A phenylalanine sits on a strand near the C-terminus of the target, offering a partner both an aromatic ring and a stretch of backbone for hydrogen bonding. The target is a Streptomyces killer toxin-like beta/gamma crystallin domain-containing protein from Pseudonocardiaceae, and the partner is a 94-residue minibinder. All structures and effects on binding described here come from computation, with no experiment behind them.

Target sequence: MRKTNSGRMARAAGVVGALGVALTLTTTGMAQAATPGHLTICNHQGSSVTVKFPGRGGLSYSPGMGPTCTTFNSAGQGNERIDVFAGGRFLGSSIYNGQRGTEVHVVPGPSFYVS

Starting binder: GVEIEFEIDDEEYHFEFDEDLIRSLNLLDEDDGYKASISFIDDGKNYSLLVDEDGNAIFIDDDGNETILKKFELDIDAIFLGEKYKLYIEVEKQ

This is the structural model for those sequences.
């Protein structure tokens, strides 16, 4: 299985008729007690963690180092892009849900998940 | 594994990788206004794809720059952190 395609380009030859959206969704989420307007960050690995809201001028939340989760009153009522950093390095982006609250868990790898 | 195809400025990009390169994966409920988010590593750089409920997608590069995608395909059949994820989305907008 090839795992990289940085910088490779393939041009599509010809135009194929548009395909409609085909969606198959499997969710593992469950309804859970929400803490609206709150962002909880749980750092399960050894470097610092920061969660950044690019749509808020780059407003950032960084928990102290330690084994416990930290909850911030991040406010907001909608879905927003968030960027997750570990050790100052961008890990990736996800979505903060302000209506339900969002937990960001950073684990060894480093990797992260959002609930 | 994961397969991602999309166009930027009439150029087509293709990523195909195994689940060990996934850095984050969330499938969202349509009620949340988004369908999926995936972050992955390619050649030492971290990328993300966010897909909303309307089928719009944003590609985010290692520097955090976003590009809105008009045409993309996302095919996920992978295990991430012990959980199975399966999702197929194919969109072409005019």
């Amino acid at each position: 299985m090839r795992k990289t395609n940085s910088g490779r380009m393939a041009r599509a030859a010809g135009v194929v008729g548009a395909l409609g959206v085909a969606l198959t969704l499997t969710t593992t989420g469950m309804a859970q007690a929400a803490t609206p307007g709150h962002l909880t960050i749980c750092n399960h690995q050894g470097s610092s963690v920061t969660v950044k809201f690019p749509g808020r001028g780059g407003l950032s939340y960084s928990p102290g180092m330690g084994p416990t989760c930290t909850t911030f009153n991040s406010a907001g009522q909608g879905n927003e892009r968030i960027d997750v950093f570990a050790g100052g390095r961008f890990l990736g982006s996800s979505i903060y849900n302000g209506q339900r609250g969002t937990e960001v868990h950073v684990v060894p790898g480093p990797s992260f998940y959002v609930s | 594994g994961v397969e991602i195809e999309f166009e930027i400025d009439d150029e087509e990009y293709h990523f195909e990788f195994d689940e060990d390169l996934i850095r984050s994966l969330n499938l969202l409920d349509e009620d949340d206004g988004y369908k999926a988010s995936i972050s992955f590593i390619d050649d030492g750089k971290n990328y993300s794809l966010l897909v909303d409920e309307d089928g719009n997608a944003i590609f985010i590069d290692d520097d955090g720059n976003e590009t809105i995608l008009k045409k993309f395909e996302l095919d996920i059949d992978a295990i991430f952190l012990g959980e199975k994820y399966k999702l197929y989305i194919e969109v072409e907008k005019q």

That phenylalanine is Phe112, and the binder's third strand lies against it through Arg23 and Ser24. The binder's fifth strand meets target Phe90 to Ser94, while an acidic loop approaches target Arg100. Each trial changes the binder and is compared with the reference, the best design up to that point.

## Trial 1: Y34R

What happens when Y34R puts a positive charge in a binder loop?

Prediction: The modelled interaction gets weaker. Tyr34 rests against target Asn79 and Ile95. Arginine keeps Ile95, hydrogen-bonds to its backbone and touches Asn97, but brings its charge close to target Arg100. The pose shifts, and binder Asp32 loses its backbone hydrogen bond to Asn79. Repulsion plausibly outweighs the new contacts, and Tyr34 stays.

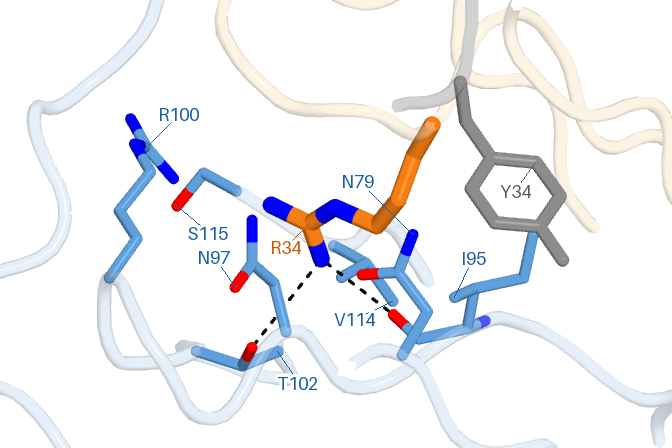
Y34R near target Asn79, Ile95, Asn97 and Arg100, with the old side chain gray, the new one orange and target residues blue. Only one of the repeated predictions is pictured each time, with dashes for its possible hydrogen bonds; only those that persist from model to model count as bonds in the text.

## Trial 2: L50I

Does L50I, which moves a side-chain branch in the fifth strand, matter?

Prediction: It is predicted to be deleterious. Leu50 contacts target Ser93 and Ser94, and isoleucine adds Ile95. However, the binder moves, and its Asn26 loses a hydrogen bond to the backbone of target Val114. The local gain seems to carry a cost elsewhere, so leucine remains.

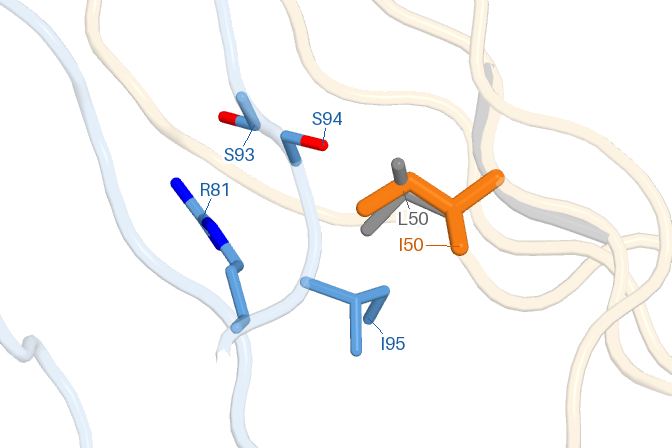
L50I beside target Ser93, Ser94 and Ile95, with the old binder overlaid on the new pose.

## Trial 3: K84N

What does removing a charge from the ninth strand with K84N do?

Prediction: The effect is predicted to be neutral. Lys84 has no lasting target contact, and asparagine only grazes target Leu19 and Val21. Binder Asn26 stops packing against target Val114 as the pose shifts, at no evident net cost. The reference stands.

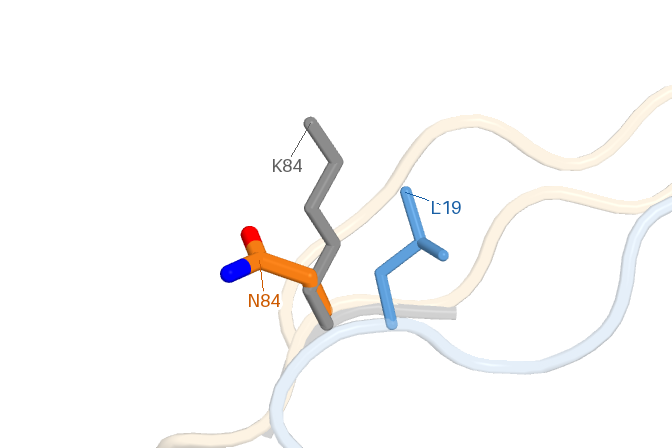
K84N near target Leu19, with the old binder overlaid on the new pose.

## Trial 4: L81I

How does L81I fare in the loop after the eighth strand?

Prediction: The modelled interaction gets much weaker. Leu81 lies against both Val107 and Tyr113 of the target, whereas isoleucine reaches only Tyr113. Binder Ser39 also loses contact with target Phe112. Since the two side chains are similarly hydrophobic, shape is the likely issue. Leucine is kept.

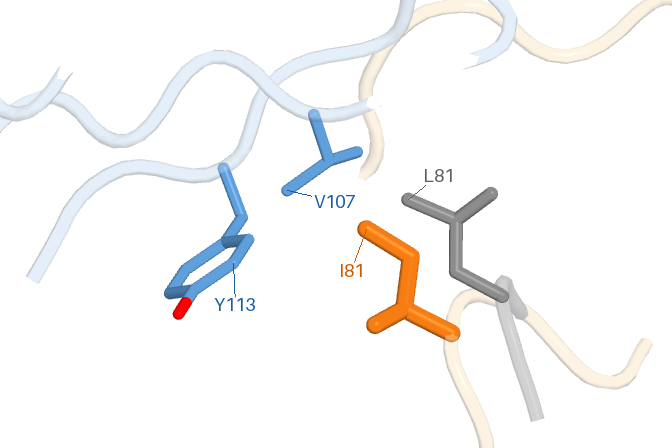
L81I beside target Val107 and Tyr113.

## Trial 5: E30A

What follows when E30A trims a side chain in the acidic loop?

Prediction: The change is predicted to be strongly deleterious. Glu30 holds no steady contact, and alanine merely brushes target Asn79. Yet the pose moves: binder Asp32 loses its hydrogen bond to target Asn97 and its salt bridge with Arg100, and binder Asn26 loses its bond to target Val114. Glu30, which stays, may help position the loop indirectly.

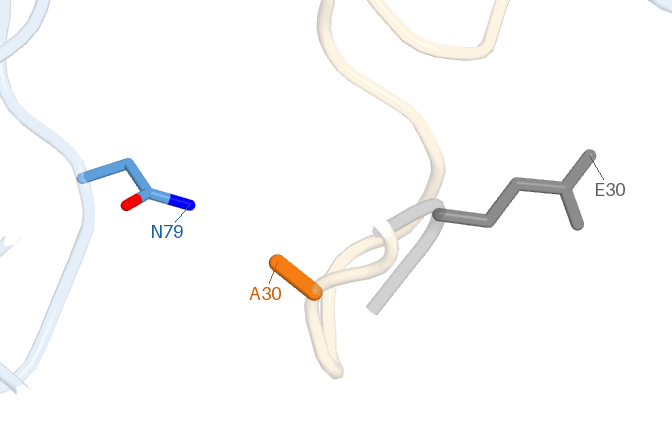
E30A near target Asn79, with the old binder overlaid on the new pose.

## Trial 6: G64E

What comes of giving a seventh-strand glycine a side chain with G64E?

Prediction: The modelled interaction gets stronger. Gly64 offers only a backbone hydrogen bond to target Arg81. Glutamate preserves it, forms a salt bridge with target Lys52 and packs against Phe85 and Phe90. Its methylenes can cover aromatic surface while its tip pairs with the lysine, apparently outweighing the like charge of nearby target Asp83. This design becomes the reference.

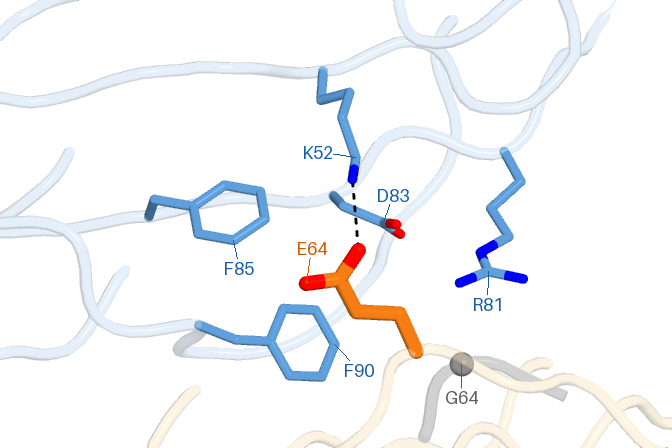
G64E among target Lys52, Arg81, Asp83, Phe85 and Phe90.

## Trial 7: D29E+L50M+E64I+E83K

How does the binder respond to D29E+L50M+E64I+E83K, spread over a loop and three strands?

Prediction: The set is predicted to be highly deleterious, and no reliable pose emerges. In the reference, binder Asp29 grazes target Arg100, Leu50 meets target Ser93, and Glu83 meets target Thr28. Isoleucine at 64 cannot form the salt bridge with target Lys52, but blame cannot be assigned to one change. None is kept.

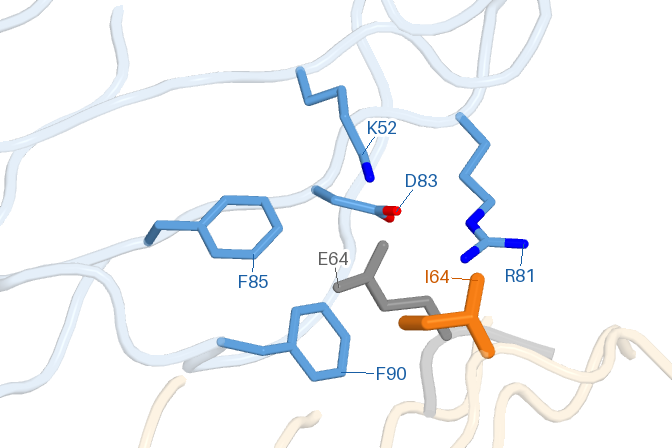
E64I near target Lys52, Arg81, Phe85 and Phe90, with the variant placed on the earlier pose.

## Trial 8: E3S+S39E+N46S+K71R

What about E3S+S39E+N46S+K71R, all in strands?

Prediction: The modelled interaction gets far weaker, with the binder's placement uncertain. Binder Glu3 and Lys71 have little or no target contact beforehand. Ser39, however, sits against target Phe112, and Asn46 bonds to the backbone of target Phe90 while packing on it and Leu91. Glutamate might crowd the first site and serine fall short at the second, though neither is tested alone. The reference holds.

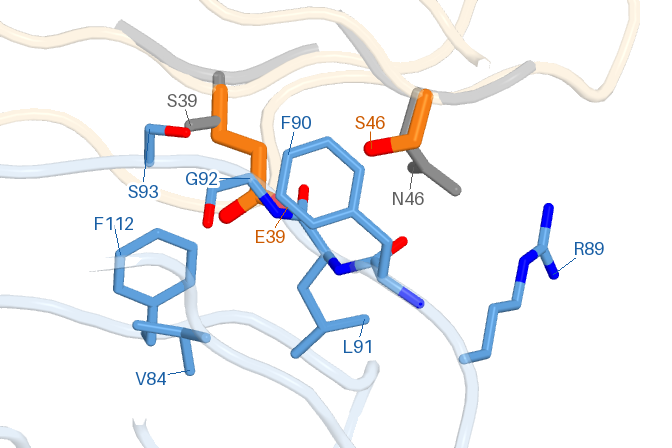
S39E and N46S near target Phe90, Leu91 and Phe112, with the variant placed on the earlier pose.

## Trial 9: Y13K+R23K+L81N+E83K

Where does Y13K+R23K+L81N+E83K, with its three new lysines, lead?

Prediction: It leads to a much weaker modelled interaction. Lys23 preserves the backbone pairing with target Phe112 and touches Ser111. But position 13 lets go of target Met1 and Lys3, position 83 leaves target Thr28, and Asn81 loses target Val107 and only skims Tyr113. In the shifted pose, binder Asn26 and Phe80 also release target Val114 and Ser111, respectively. The loss at 81 echoes trial 4, without being isolated here. The set is dropped.

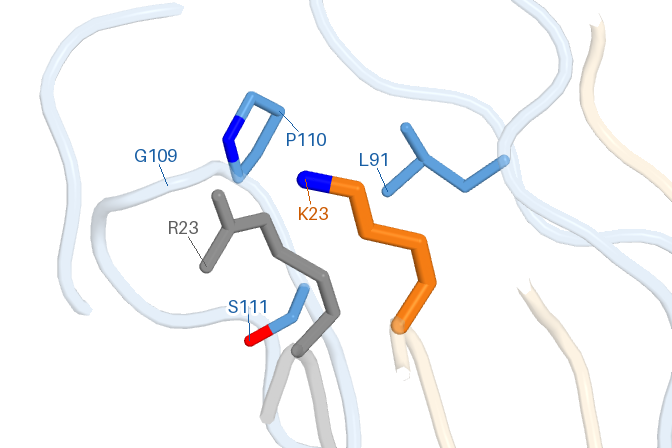
R23K near target Leu91, Pro110 and Ser111.

## Trial 10: L87K

What is the effect of L87K in the ninth strand?

Prediction: It is predicted to be severely deleterious, leaving no trustworthy pose. Leu87 only brushes target Val21, Ala22 and Leu23, too little to explain the result. A charge may suit this nonpolar stretch poorly, or may disturb the binder's own packing. Leucine stays.

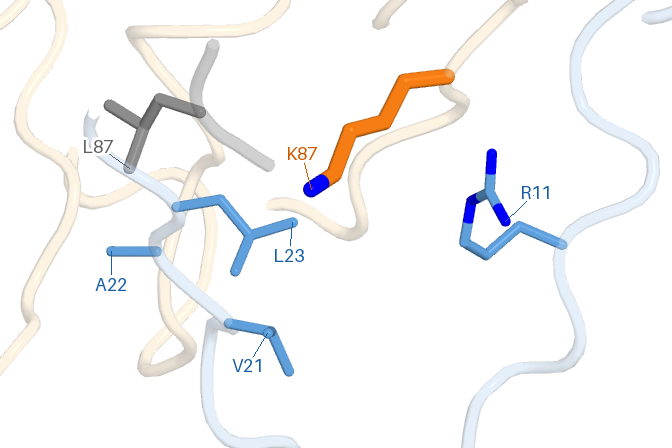
L87K near target Val21, Ala22 and Leu23, with the variant placed on the earlier pose.

## Trial 11: G44Y

Does G44Y, adding an aromatic ring to a loop, make a difference?

Prediction: The modelled interaction is essentially unchanged. Glycine and tyrosine make the same backbone hydrogen bond to target Arg89, and the ring finds no partner. There seems to be room here, but no reward for bulk. The reference keeps Gly44.

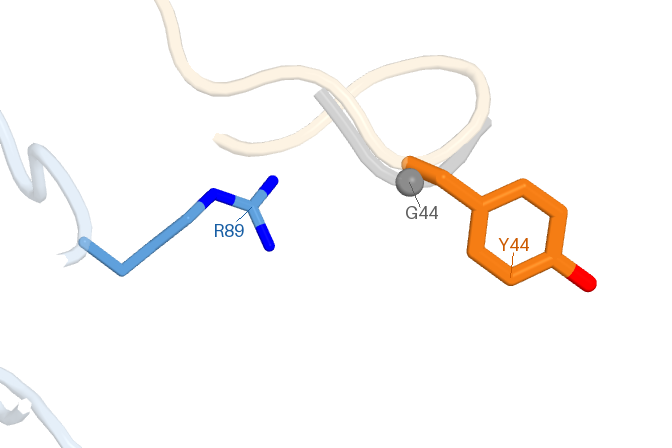
G44Y beside target Arg89.

## Trial 12: E5Q+N46K+E73R+I89V

How does E5Q+N46K+E73R+I89V, which makes the binder more positive, turn out?

Prediction: A large deleterious effect is predicted, with no dependable pose. Binder Glu5 and Ile89 have only glancing contacts in the reference. E73R replaces the acid in a salt bridge with target Arg11, and N46K removes the amide that bonds to target Phe90, adding a positive charge near Arg89. Either could contribute, and all four changes are discarded.

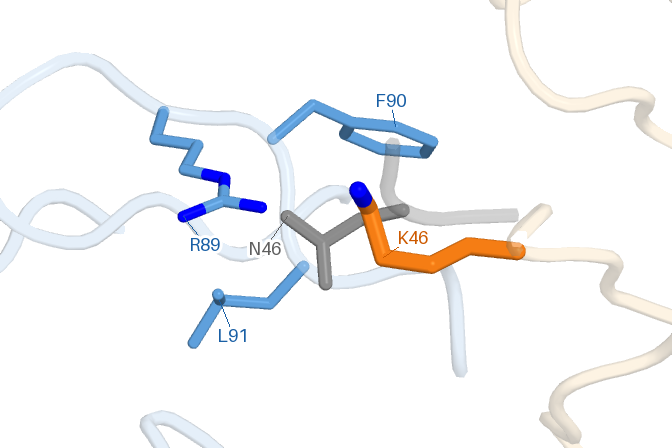
N46K near target Arg89, Phe90 and Leu91.

## Trial 13: G44D

What does an acid do in place of the loop glycine, with G44D?

Prediction: The change is predicted to be beneficial. The backbone hydrogen bond to target Arg89 persists and the pose adjusts, but no new contact appears to explain the gain. Given that tyrosine is neutral here, attraction between aspartate and the arginine is a reasonable inference. Asp44 joins the reference.

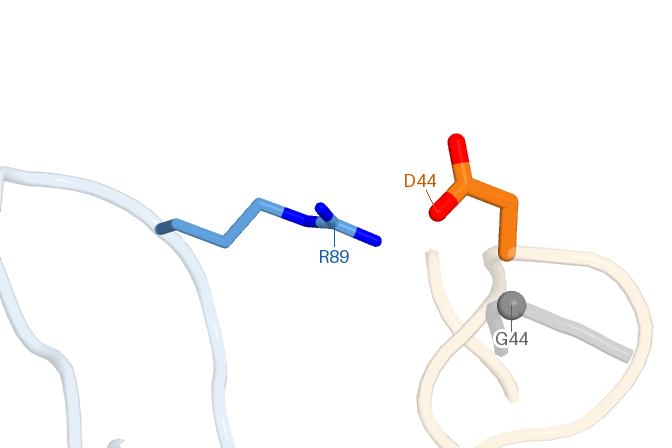
G44D beside target Arg89.

## Trial 14: S37A

What happens when S37A removes a hydroxyl from the fourth strand?

Prediction: The modelled interaction gets markedly weaker. Ser37 hydrogen-bonds to target Ser94, while alanine just skims Ser93 and Ser94. The binder shifts, and a new contact between its Leu87 and target Leu23 does not compensate. The hydroxyl probably helps align the binder on this polar patch, and it is retained.

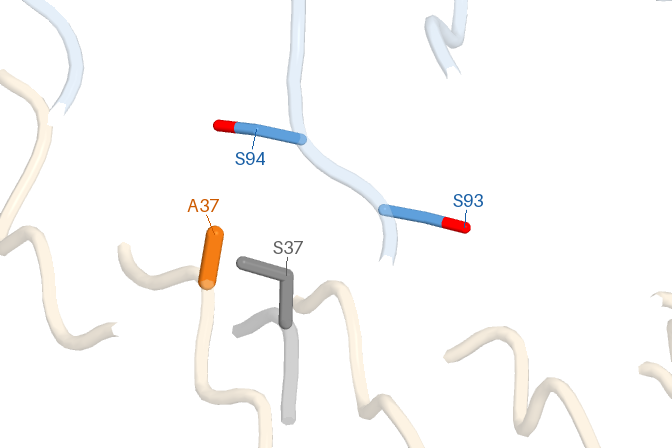
S37A beside target Ser93 and Ser94.

## Trial 15: D18E+L21N+L28F+Y34L

What results from D18E+L21N+L28F+Y34L, in and around the third strand?

Prediction: Together they make the modelled interaction stronger. Positions 18 and 21 have no steady target contact before or after. Leu28 has none in the current reference, but Phe28 packs against target Ile95, as does Leu34 in place of tyrosine. In the new pose, binder Asp31 gains backbone hydrogen bonds to target Asn79 and Asn97 and a salt bridge with Arg100, while binder Ser39 loses a bond to the backbone of target Ser93. Better cover of Ile95 and a better-seated loop may explain the gain, though no single change can be credited. All four carry forward.

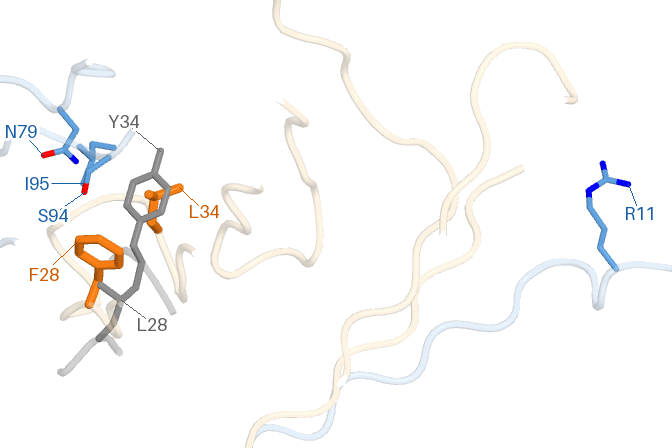
L28F and Y34L near target Asn79, Ser94 and Ile95.

## Trial 16: E92Q

Does exchanging an acid for its amide with E92Q, in the ninth strand, matter?

Prediction: The exchange is predicted to be neutral. Glu92 only grazes target Arg11, and glutamine makes no persistent contact. The pose shifts and binder Asp31 loses its salt bridge with target Arg100, apparently a tolerable loss. Glu92 stays.

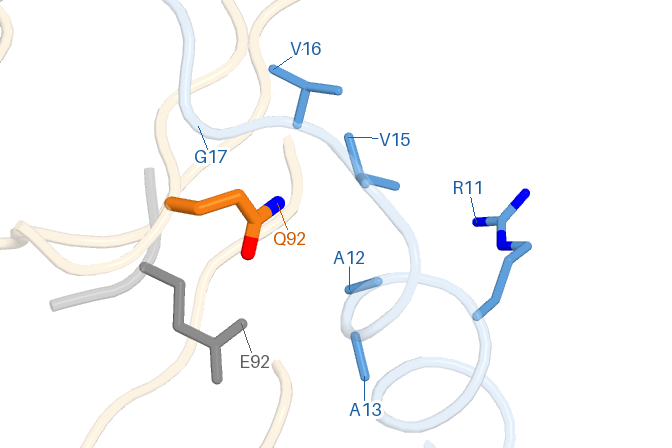
E92Q near target Arg11 and Ala12.

## Trial 17: K84M

How does K84M, a nonpolar replacement in the same strand, compare?

Prediction: The modelled interaction stays about the same. Neither lysine nor methionine engages the target, although the pose moves. Together with K84N, this suggests a tolerant position. The reference is unchanged.

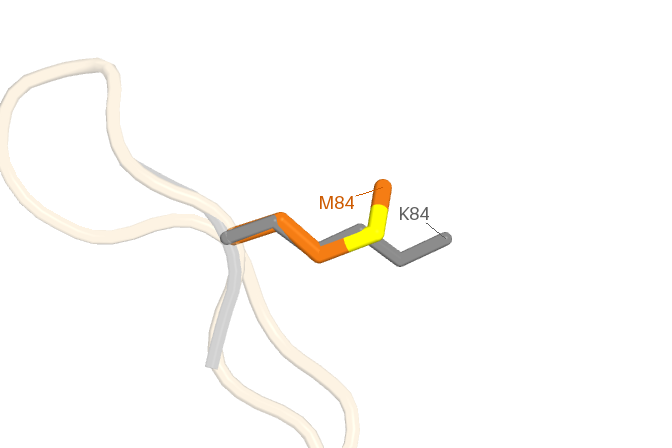
K84M, with the old binder overlaid on the new pose and no target residue close enough to draw.

## The resulting design

The best design comes from trial 15 and carries D18E+L21N+L28F+Y34L+G44D+G64E. Its modelled interaction is far stronger than that of the starting binder, and the interface is predicted with confidence. In this model, binder Asp44 also forms a salt bridge with target Arg89.

Final binder: GVEIEFEIDDEEYHFEFEEDNIRSLNLFDEDDGLKASISFIDDDKNYSLLVDEDGNAIFIDDDENETILKKFELDIDAIFLGEKYKLYIEVEKQ

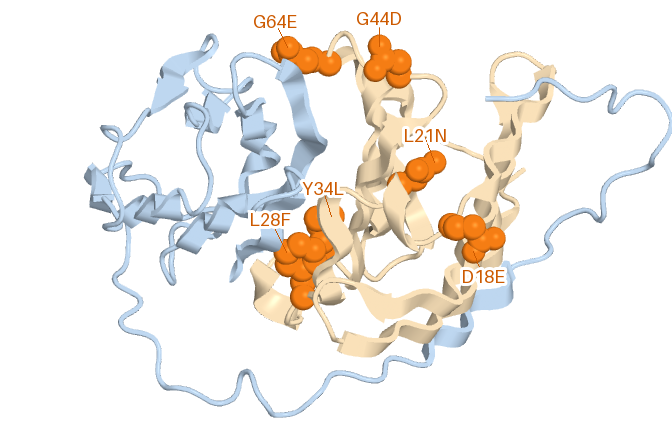
The final complex, with the target pale blue, the binder pale orange and side chains that differ from the start as orange spheres.

## What does this target want?

The predictions favor a binder that hydrogen-bonds to the target's strand backbones: Arg23, Ser24 and Asn26 along target Phe112 to Val114, and Asn46 and Ser48 along target Phe90 to Ser93. They also favor a hydroxyl at binder position 37.

Around these, the preferred designs place acids opposite the target's basic residues: Glu64 at Lys52, Glu66 at Arg81, Asp44 at Arg89, and Asp31 and Asp32 at Arg100, with binder Glu30 retained nearby. Nonpolar contacts appear to depend on shape, with leucine at 81 spanning target Val107 and Tyr113, and Phe28 and Leu34, tested only as part of a set, covering target Ile95.

The predictions argue against arginine at 34, lysine at 87, alanine at 30 or 37, and isoleucine at 50 or 81. Positions 84 and 92 tolerate the changes tried but offer no predicted gain.